Mutating a minibinder against a bacterial Rrf2 family regulator

The starting design was a 92-residue minibinder against a bacterial Rrf2 family protein, a predicted transcriptional regulator of sulfate adenylyltransferase. All structures and mutation outcomes here were computed, not measured.

Target sequence: MQVNAKVDYALRALVELANAGPGPVKAEAISRAQGIPLKFLENIMLELRHAGLVISQRGQVGGYRLGREPNEITLADIIRVVDGPLANVRGLSPERLEYTGPATALRDVWIALRANMRAVLEAVTLEDLRDGVLPPQVLALTQAPDAWSRR

Starting design: DEERYARELWDFFNFADELGRELARRFGNDEMPSAVLAAAAEISDALLSGSMSDDELVEEFLALLRERGVQFSEEEERIIRDRLRDFLRRRR

This is the structural model for those sequences.
């Protein structure tokens, strides 16, 4: 899995909102802070608003704020909104895949991958990112042998 | 309509994201991913409305990259031209 620009920018935008506190934040400020092209950001914010992850406030003094508490929004929630279900294979969830012959075990491989992705992405909240404090089980993975090695 | 516009917009952004990452990988041009997305954002309305020809869009895209100060070789420029022209041709 590669994190595309849409997912990356959506995560950055939401962390900016979580960090800003209770007041609304203008899209232009998020764009400047995170280096996200404004047109791209505005389209992402529309999707996040439709999903209830952000709320827009009207008027020239308005902007965006989070639609839920930072501790209630996981990274997995955000990815599902902007990129769809985790670990889908060509549009299908892993349990619906049908393989034949020697390929039969691939379904279980994809199930295992999804479980590991959920273990990380469902454990981390916007509050965790705002505070810079990851859950211990997630932090431990960054300390595993070869975790930082490029392959 | 709204659904088609959104789909075409995201197709273009996905193209730009892939192009920028390819150039960064192949040529070590670490500024290219963000610059390509920024340039794509700037010409997206003209692309979707049809207000500029394919050639005009290609030249404007390259001009926007240069305006952002991105250094790129003649080979990179050729790849950008070829890939963007191919994308524009396929969407028509």
């Amino acid at each position: 899995m590669q994190v595309n620009a849409k997912v990356d920018y959506a995560l950055r935008a939401l962390v900016e909102l979580a960090n800003a506190g209770p007041g609304p934040v203008k899209a232009e400020a998020i764009s400047r802070a995170q280096g996200i092209p404004l047109k791209f950001l505005e389209n992402i914010m529309l999707e996040l608003r439709h999903a209830g992850l952000v709320i827009s406030q009207r008027g020239q003094v308005g902007g965006y704020r989070l639609g839920r508490e930072p501790n209630e929004i996981t990274l997995a929630d955000i990815i599902r909104v902007v990129d769809g279900p985790l670990a889908n294979v060509r549009g299908l969830s892993p349990e619906r895949l049908e393989y034949t012959g020697p390929a039969t075990a691939l379904r279980d491989v994809w199930i295992a991958l999804r479980a590991n992705m959920r273990a990380v992405l469902e454990a981390v909240t916007l509050e965790d990112l705002r505070d810079g404090v990851l859950p211990p089980q997630v932090l431990a993975l960054t300390q595993a042998p070869d975790a930082w090695s490029r392959r | 309509d709204e659904e088609r516009y959104a789909r075409e917009l995201w197709d273009f952004f996905n193209f730009a994201d892939e192009l920028g990452r390819e150039l960064a990988r192949r040529f070590g041009n670490d500024e290219m991913p963000s610059a390509v997305l920024a340039a794509a954002a700037e010409i997206s309305d003209a692309l979707l409305s049809g207000s500029m020809s394919d050639d005009e869009l290609v030249e404007e895209f390259l001009a926007l990259l240069r305006e952002r100060g991105v250094q790129f070789s003649e080979e990179e420029e050729r790849i950008i031209r070829d890939r963007l022209r191919d994308f524009l041709r396929r969407r028509r």

The binder met the target with two helices. On helix 1, L9 lay against target N43 and F13 against target F40, while W10 contacted target K6, F40, N43 and I44 and hydrogen-bonded to target E47. Further along, D17 rested on target A5 and hydrogen-bonded to its backbone, and R21 hydrogen-bonded to target Q2. On helix 2, L37 sat against target Y9 and F40, and D45 formed a salt bridge with target K39. This was the first working design, meaning the best binder so far, to which each new mutation was applied.

Design 1. L37P left the binder's predicted hold on the target looser than the working design's. Leucine had covered the rings of target Y9 and F40, whereas the proline variant could not be placed reliably. Proline lacks a backbone NH, so it probably disturbed helix 2 as well as removing hydrophobic surface.

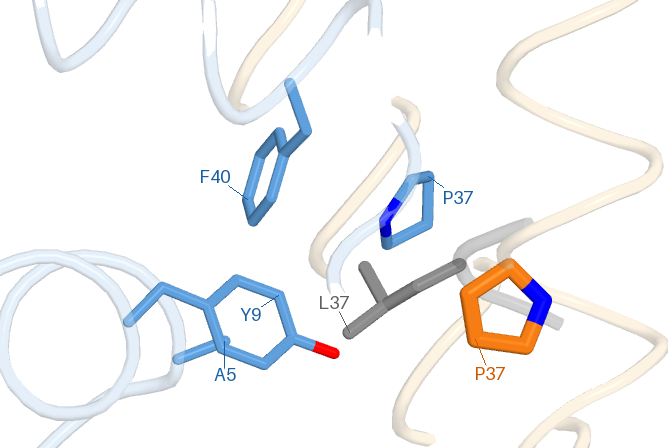
L37P, with the old side chain in gray, the new one in orange, and target A5, Y9, P37 and F40 in blue. Each close-up shows one of several predicted models, with close polar atoms joined by dashes; the text goes by what most predictions agree on, which may be fewer bonds.

Design 2. Per the model, binding moved upward after A38H. Alanine had only grazed target P37, but histidine reached from helix 2 to lie against that loop proline and hydrogen-bond to the backbone of target G35. Binder A40 also gained contact with target F40. A flat ring with polar nitrogens seemed well suited to a loop offering both a proline and accessible backbone. This became the working design.

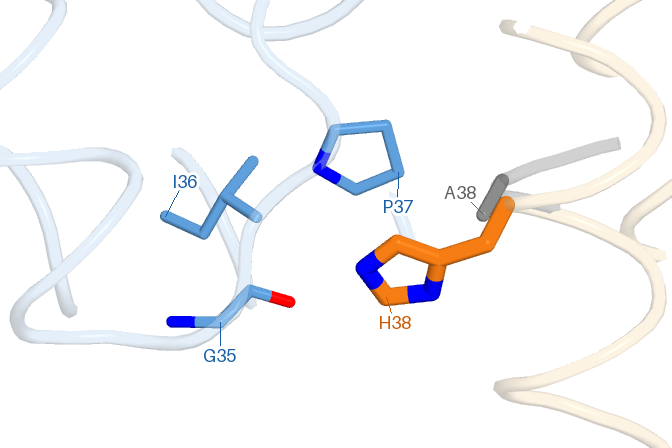
A38H beside target G35, I36 and P37.

Design 3. R21T left the predicted interaction about the same. The hydrogen bond from helix 1 to target Q2 disappeared, and threonine found no lasting partner. A bond so near the target's chain end, probably flexible and exposed, may have been worth little. The working design kept R21.

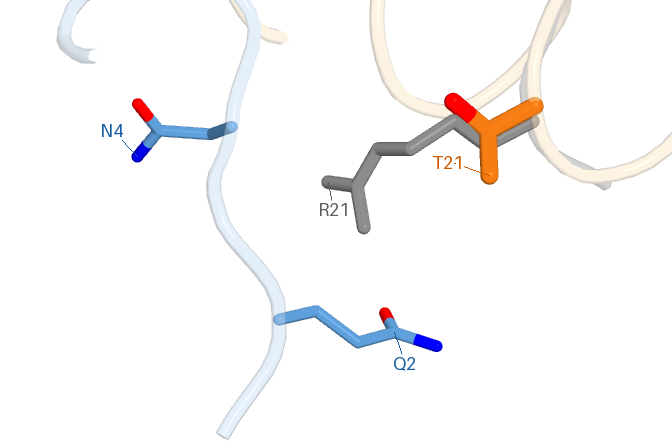
R21T near target Q2 and N4.

Design 4. With L37A, the binder was expected to bind far more weakly than the working design. No dependable binding pose emerged. Alanine suits helices, so the likely cause was its lone methyl group failing to replace leucine against target Y9 and F40.

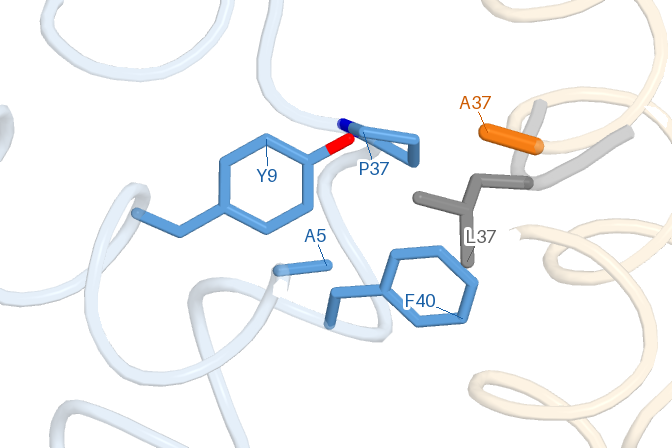
L37A with target A5, Y9, P37 and F40.

Design 5. L37Y made the modelled hold far looser. The binder's placement was again uncertain. Tyrosine's rigid, hydroxyl-tipped ring may have been too large for the space beside target Y9 and F40, suggesting an upper as well as a lower size limit.

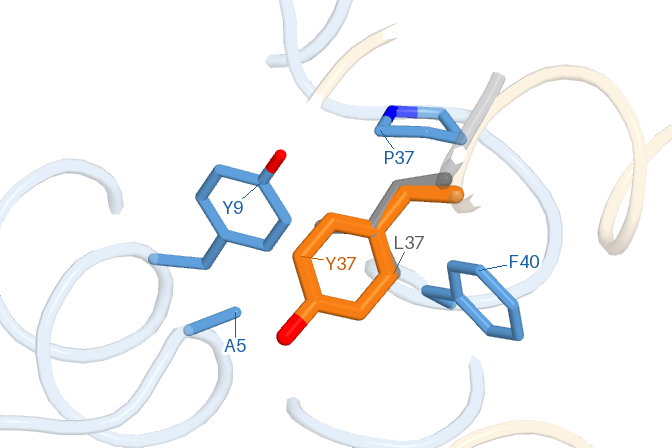
L37Y with target A5, Y9, P37 and F40.

Design 6. Computed binding rose after R21T, S34E and L37V together. On helix 2, serine had lacked a steady partner, whereas E34 formed a salt bridge with target R12 and a hydrogen bond to target Y9, despite the like charge of target D8 nearby. Valine kept leucine's contacts and added target P37. Binder A6 gained a backbone hydrogen bond with target N43, while binder W10 lost its bond to target E47, and T21 again made none to target Q2. Since R21T alone had been neutral, the gain probably came from S34E, L37V or both. All three entered the working design.

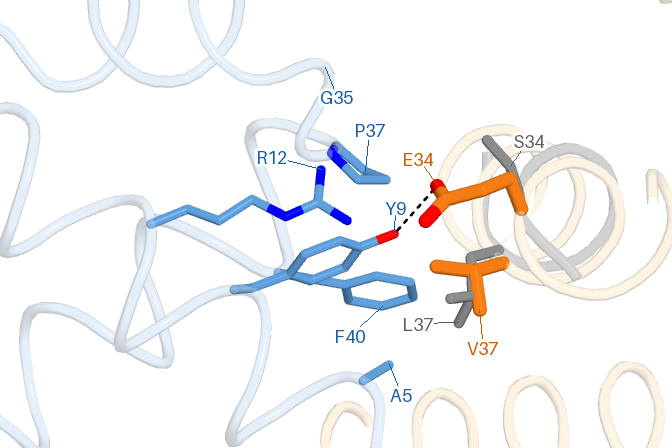
L37V and S34E among target Y9, R12, P37 and F40.

Design 7. W10L, F13E and H38V together greatly weakened the predicted interaction. Binder W10 had contacted target K6, N43 and I44, binder F13 had nestled among target A5, K6, Y9, F40 and I44, and binder H38 had held the target loop. Without these three rings, no convincing complex formed. Burying a charge at position 13 was plausibly costly, though the effects could not be separated.

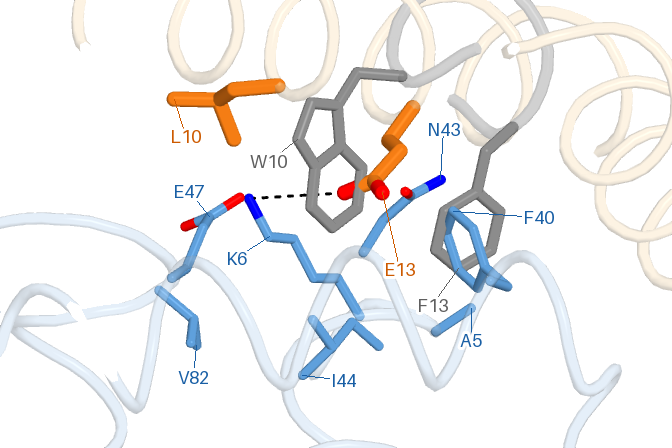
F13E and W10L facing target A5, K6, F40, N43 and I44.

Design 8. The F12L binder was predicted to bind more strongly than the working design. Phenylalanine at this helix 1 position had made no consistent target contact, leucine merely brushed target F40, and binder L9 lost its contact with target N43. These contacts did not explain the gain. F12L was carried forward.

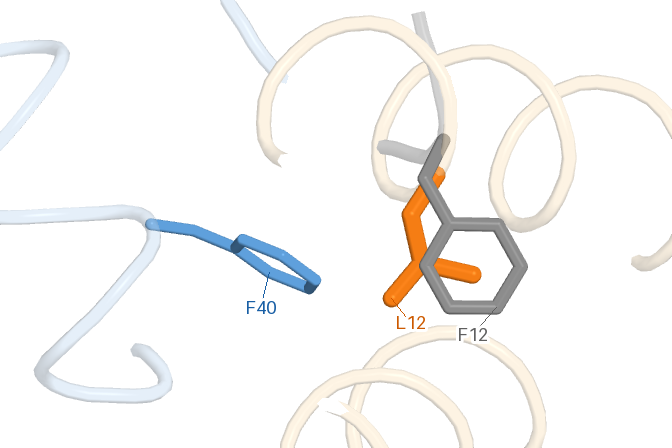
F12L near target F40.

Design 9. E34R loosened the modelled hold relative to the new working design. The bonds to target Y9 and R12 were lost, and arginine only skimmed target G35. A positive side chain was presumably a poor neighbor for the positive target R12.

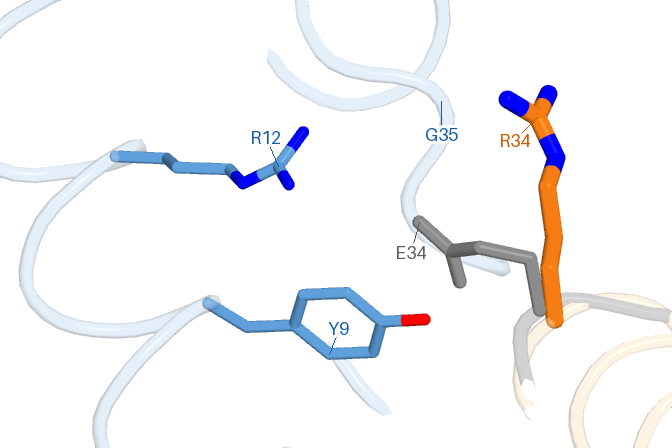
E34R with target Y9, R12 and G35.

Design 10. Per the model, binding moved downward after L9F. Phenylalanine kept leucine's contacts with target K39 and F40 and added target N43, but binder A40 lost touch with target F40. Extra bulk on helix 1 may therefore have come at the expense of the fit on helix 2.

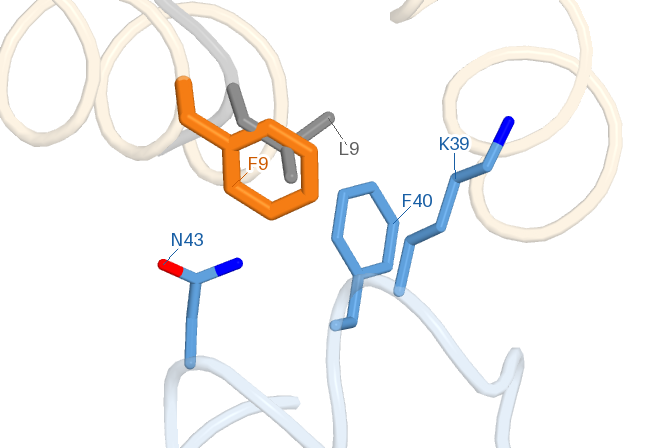
L9F against target K39, F40 and N43.

Design 11. R4E left the computed interaction essentially unchanged. Neither side chain engaged the target steadily from this spot early in helix 1, which probably explained why a charge reversal was tolerated. The working design kept R4.

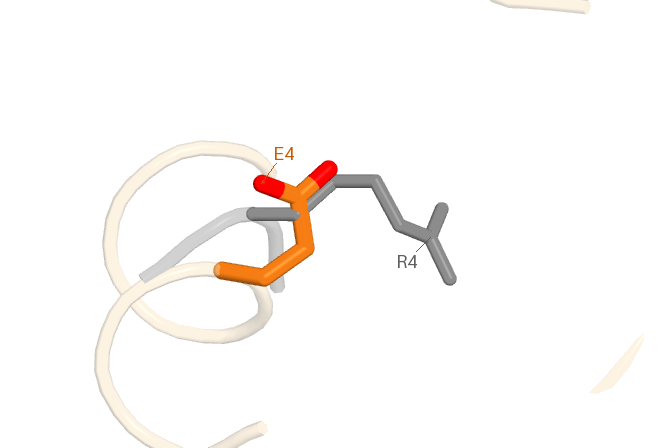
R4E, with no target residue close enough to be drawn.

Design 12. With A41D, the binder was expected to bind more weakly than the working design. Alanine on helix 2 had fitted against target P37 and F40. Aspartate kept both, added target K39, and hydrogen-bonded to the backbone of target K39 and F40. Stripping water from a carboxylate in this snug site may have cost more than the new bonds repaid.

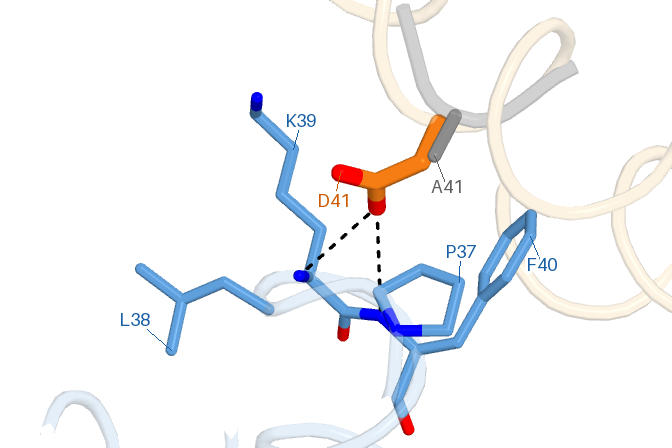
A41D beside target P37, L38, K39 and F40.

Design 13. A40K left the predicted hold far looser. Alanine had sat directly against target F40, and with lysine the binder had no trustworthy placement. A long, charged side chain probably kept helix 2 from approaching that ring.

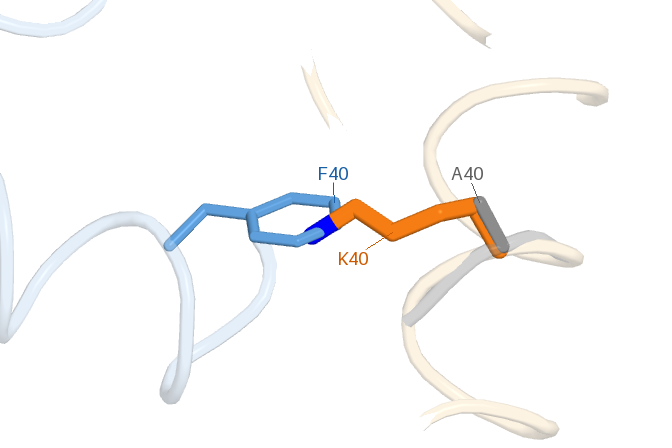
A40K, laid onto the earlier design's pose, beside target F40.

Design 14. Computed binding fell sharply after L12W, D17H and H38M. The mutations replaced a light touch on target F40 and the hydrogen bonds to the backbone of target A5 and G35, and no reliable pose remained. Methionine could not reproduce histidine's bond, and tryptophan may have crowded the interface, but none of the three could be singled out.

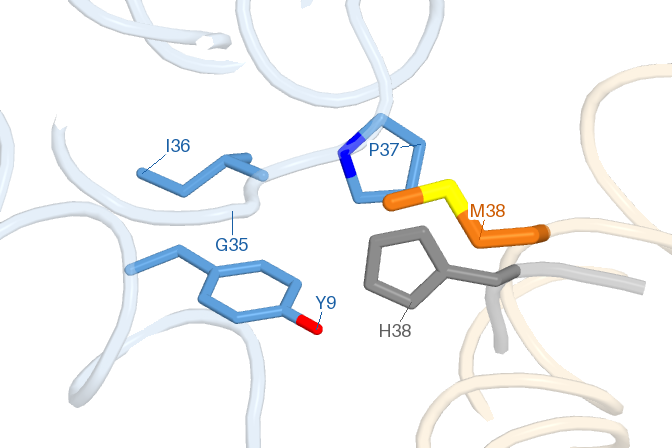
H38M with target Y9, G35, I36 and P37.

Design 15. E34W greatly weakened the modelled interaction. Tryptophan leaned on target Y9 but gave up the hydrogen bond to it and the salt bridge with target R12. Together with E34R, this suggested that the site rewarded complementary charge and hydrogen bonding over bulk.

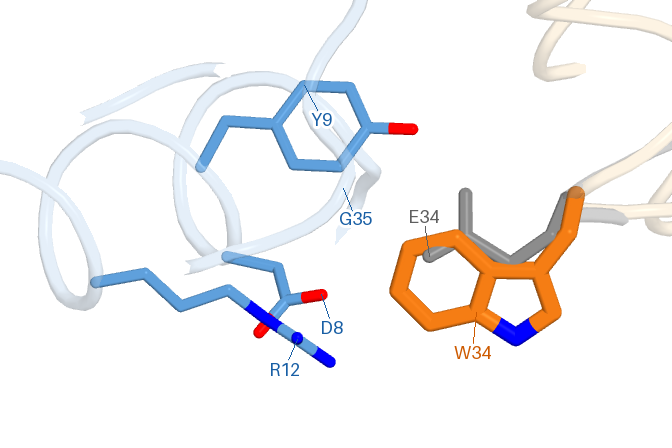
E34W among target D8, Y9, R12 and G35.

Design 16. The binder carrying A6N, W10H and F13V was predicted to bind far more weakly than the working design. Where alanine had grazed target N43, N6 on helix 1 made a backbone hydrogen bond with it and reached target L46. Binder L9 and D17 also gained contacts with target N43 and N4, respectively. However, H10 retained only target K6, now with a hydrogen bond, and V13 only target K6 and F40. The lost central packing likely outweighed the peripheral additions, although no mutation was tested alone.

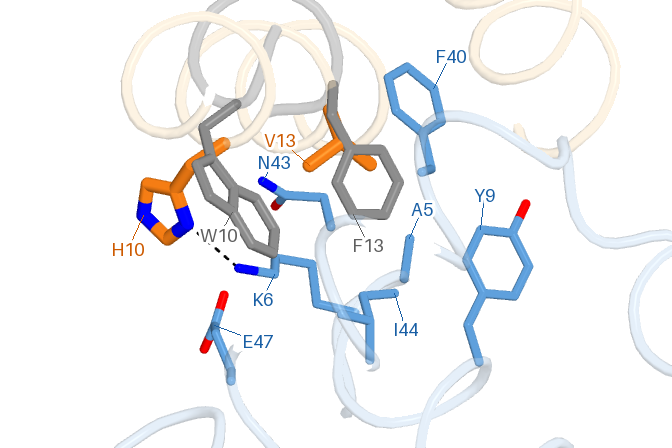
F13V and W10H facing target A5, K6, Y9, F40, N43 and I44.

Design 17. F13Y, D17M and A41L made the computed hold far looser. The model settled on no clear arrangement. Possible causes included a hydroxyl forced into the pocket around binder F13, loss of the bond to the backbone of target A5, and leucine crowding target P37 and F40. Their separate shares remained unknown.

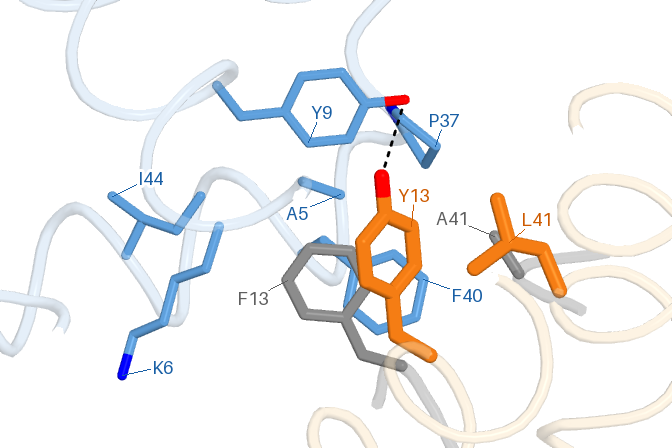
F13Y and A41L with target A5, K6, Y9, P37, F40 and I44.

The best overall was design 8, which carried F12L, R21T, S34E, L37V and A38H. It had a confidently modelled interface and was predicted to bind far better than the starting design.

Final design: DEERYARELWDLFNFADELGTELARRFGNDEMPEAVVHAAAEISDALLSGSMSDDELVEEFLALLRERGVQFSEEEERIIRDRLRDFLRRRR

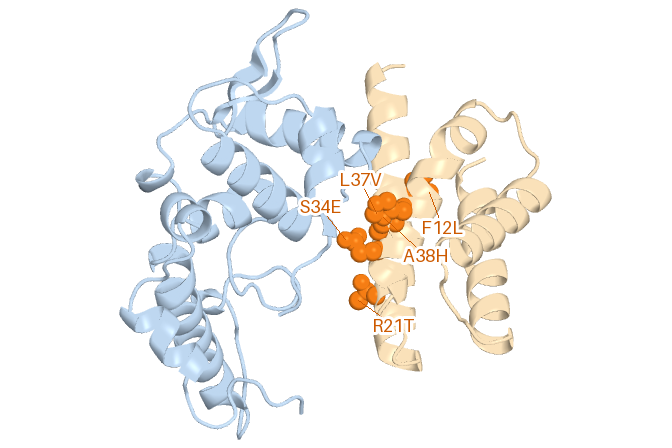
The whole final complex, with the target in pale blue, the binder in pale orange, and side chains that differ from the start as orange spheres.

The predictions favored a closely fitted hydrophobic center around target F40 and Y9. On binder helix 1, this meant aromatic W10 and F13, though these were only changed in combination, and leucine over phenylalanine at positions 9 and 12. On helix 2, it meant a medium aliphatic residue such as valine or leucine at position 37, and small alanines at 40 and 41.

Around that center, the predictions favored matched polar groups: glutamate at binder position 34 for target R12 and Y9, and histidine at 38 for the target loop at G35 and P37. Binder D17 and D45 kept their bonds to target A5 and K39, but their individual worth was untested, while binder positions 4 and 21 tolerated the changes tried. The choices to avoid, per the model, were proline, alanine or tyrosine at binder position 37, charged side chains at 40 or 41, arginine or tryptophan at 34, and replacing several interface anchors at once.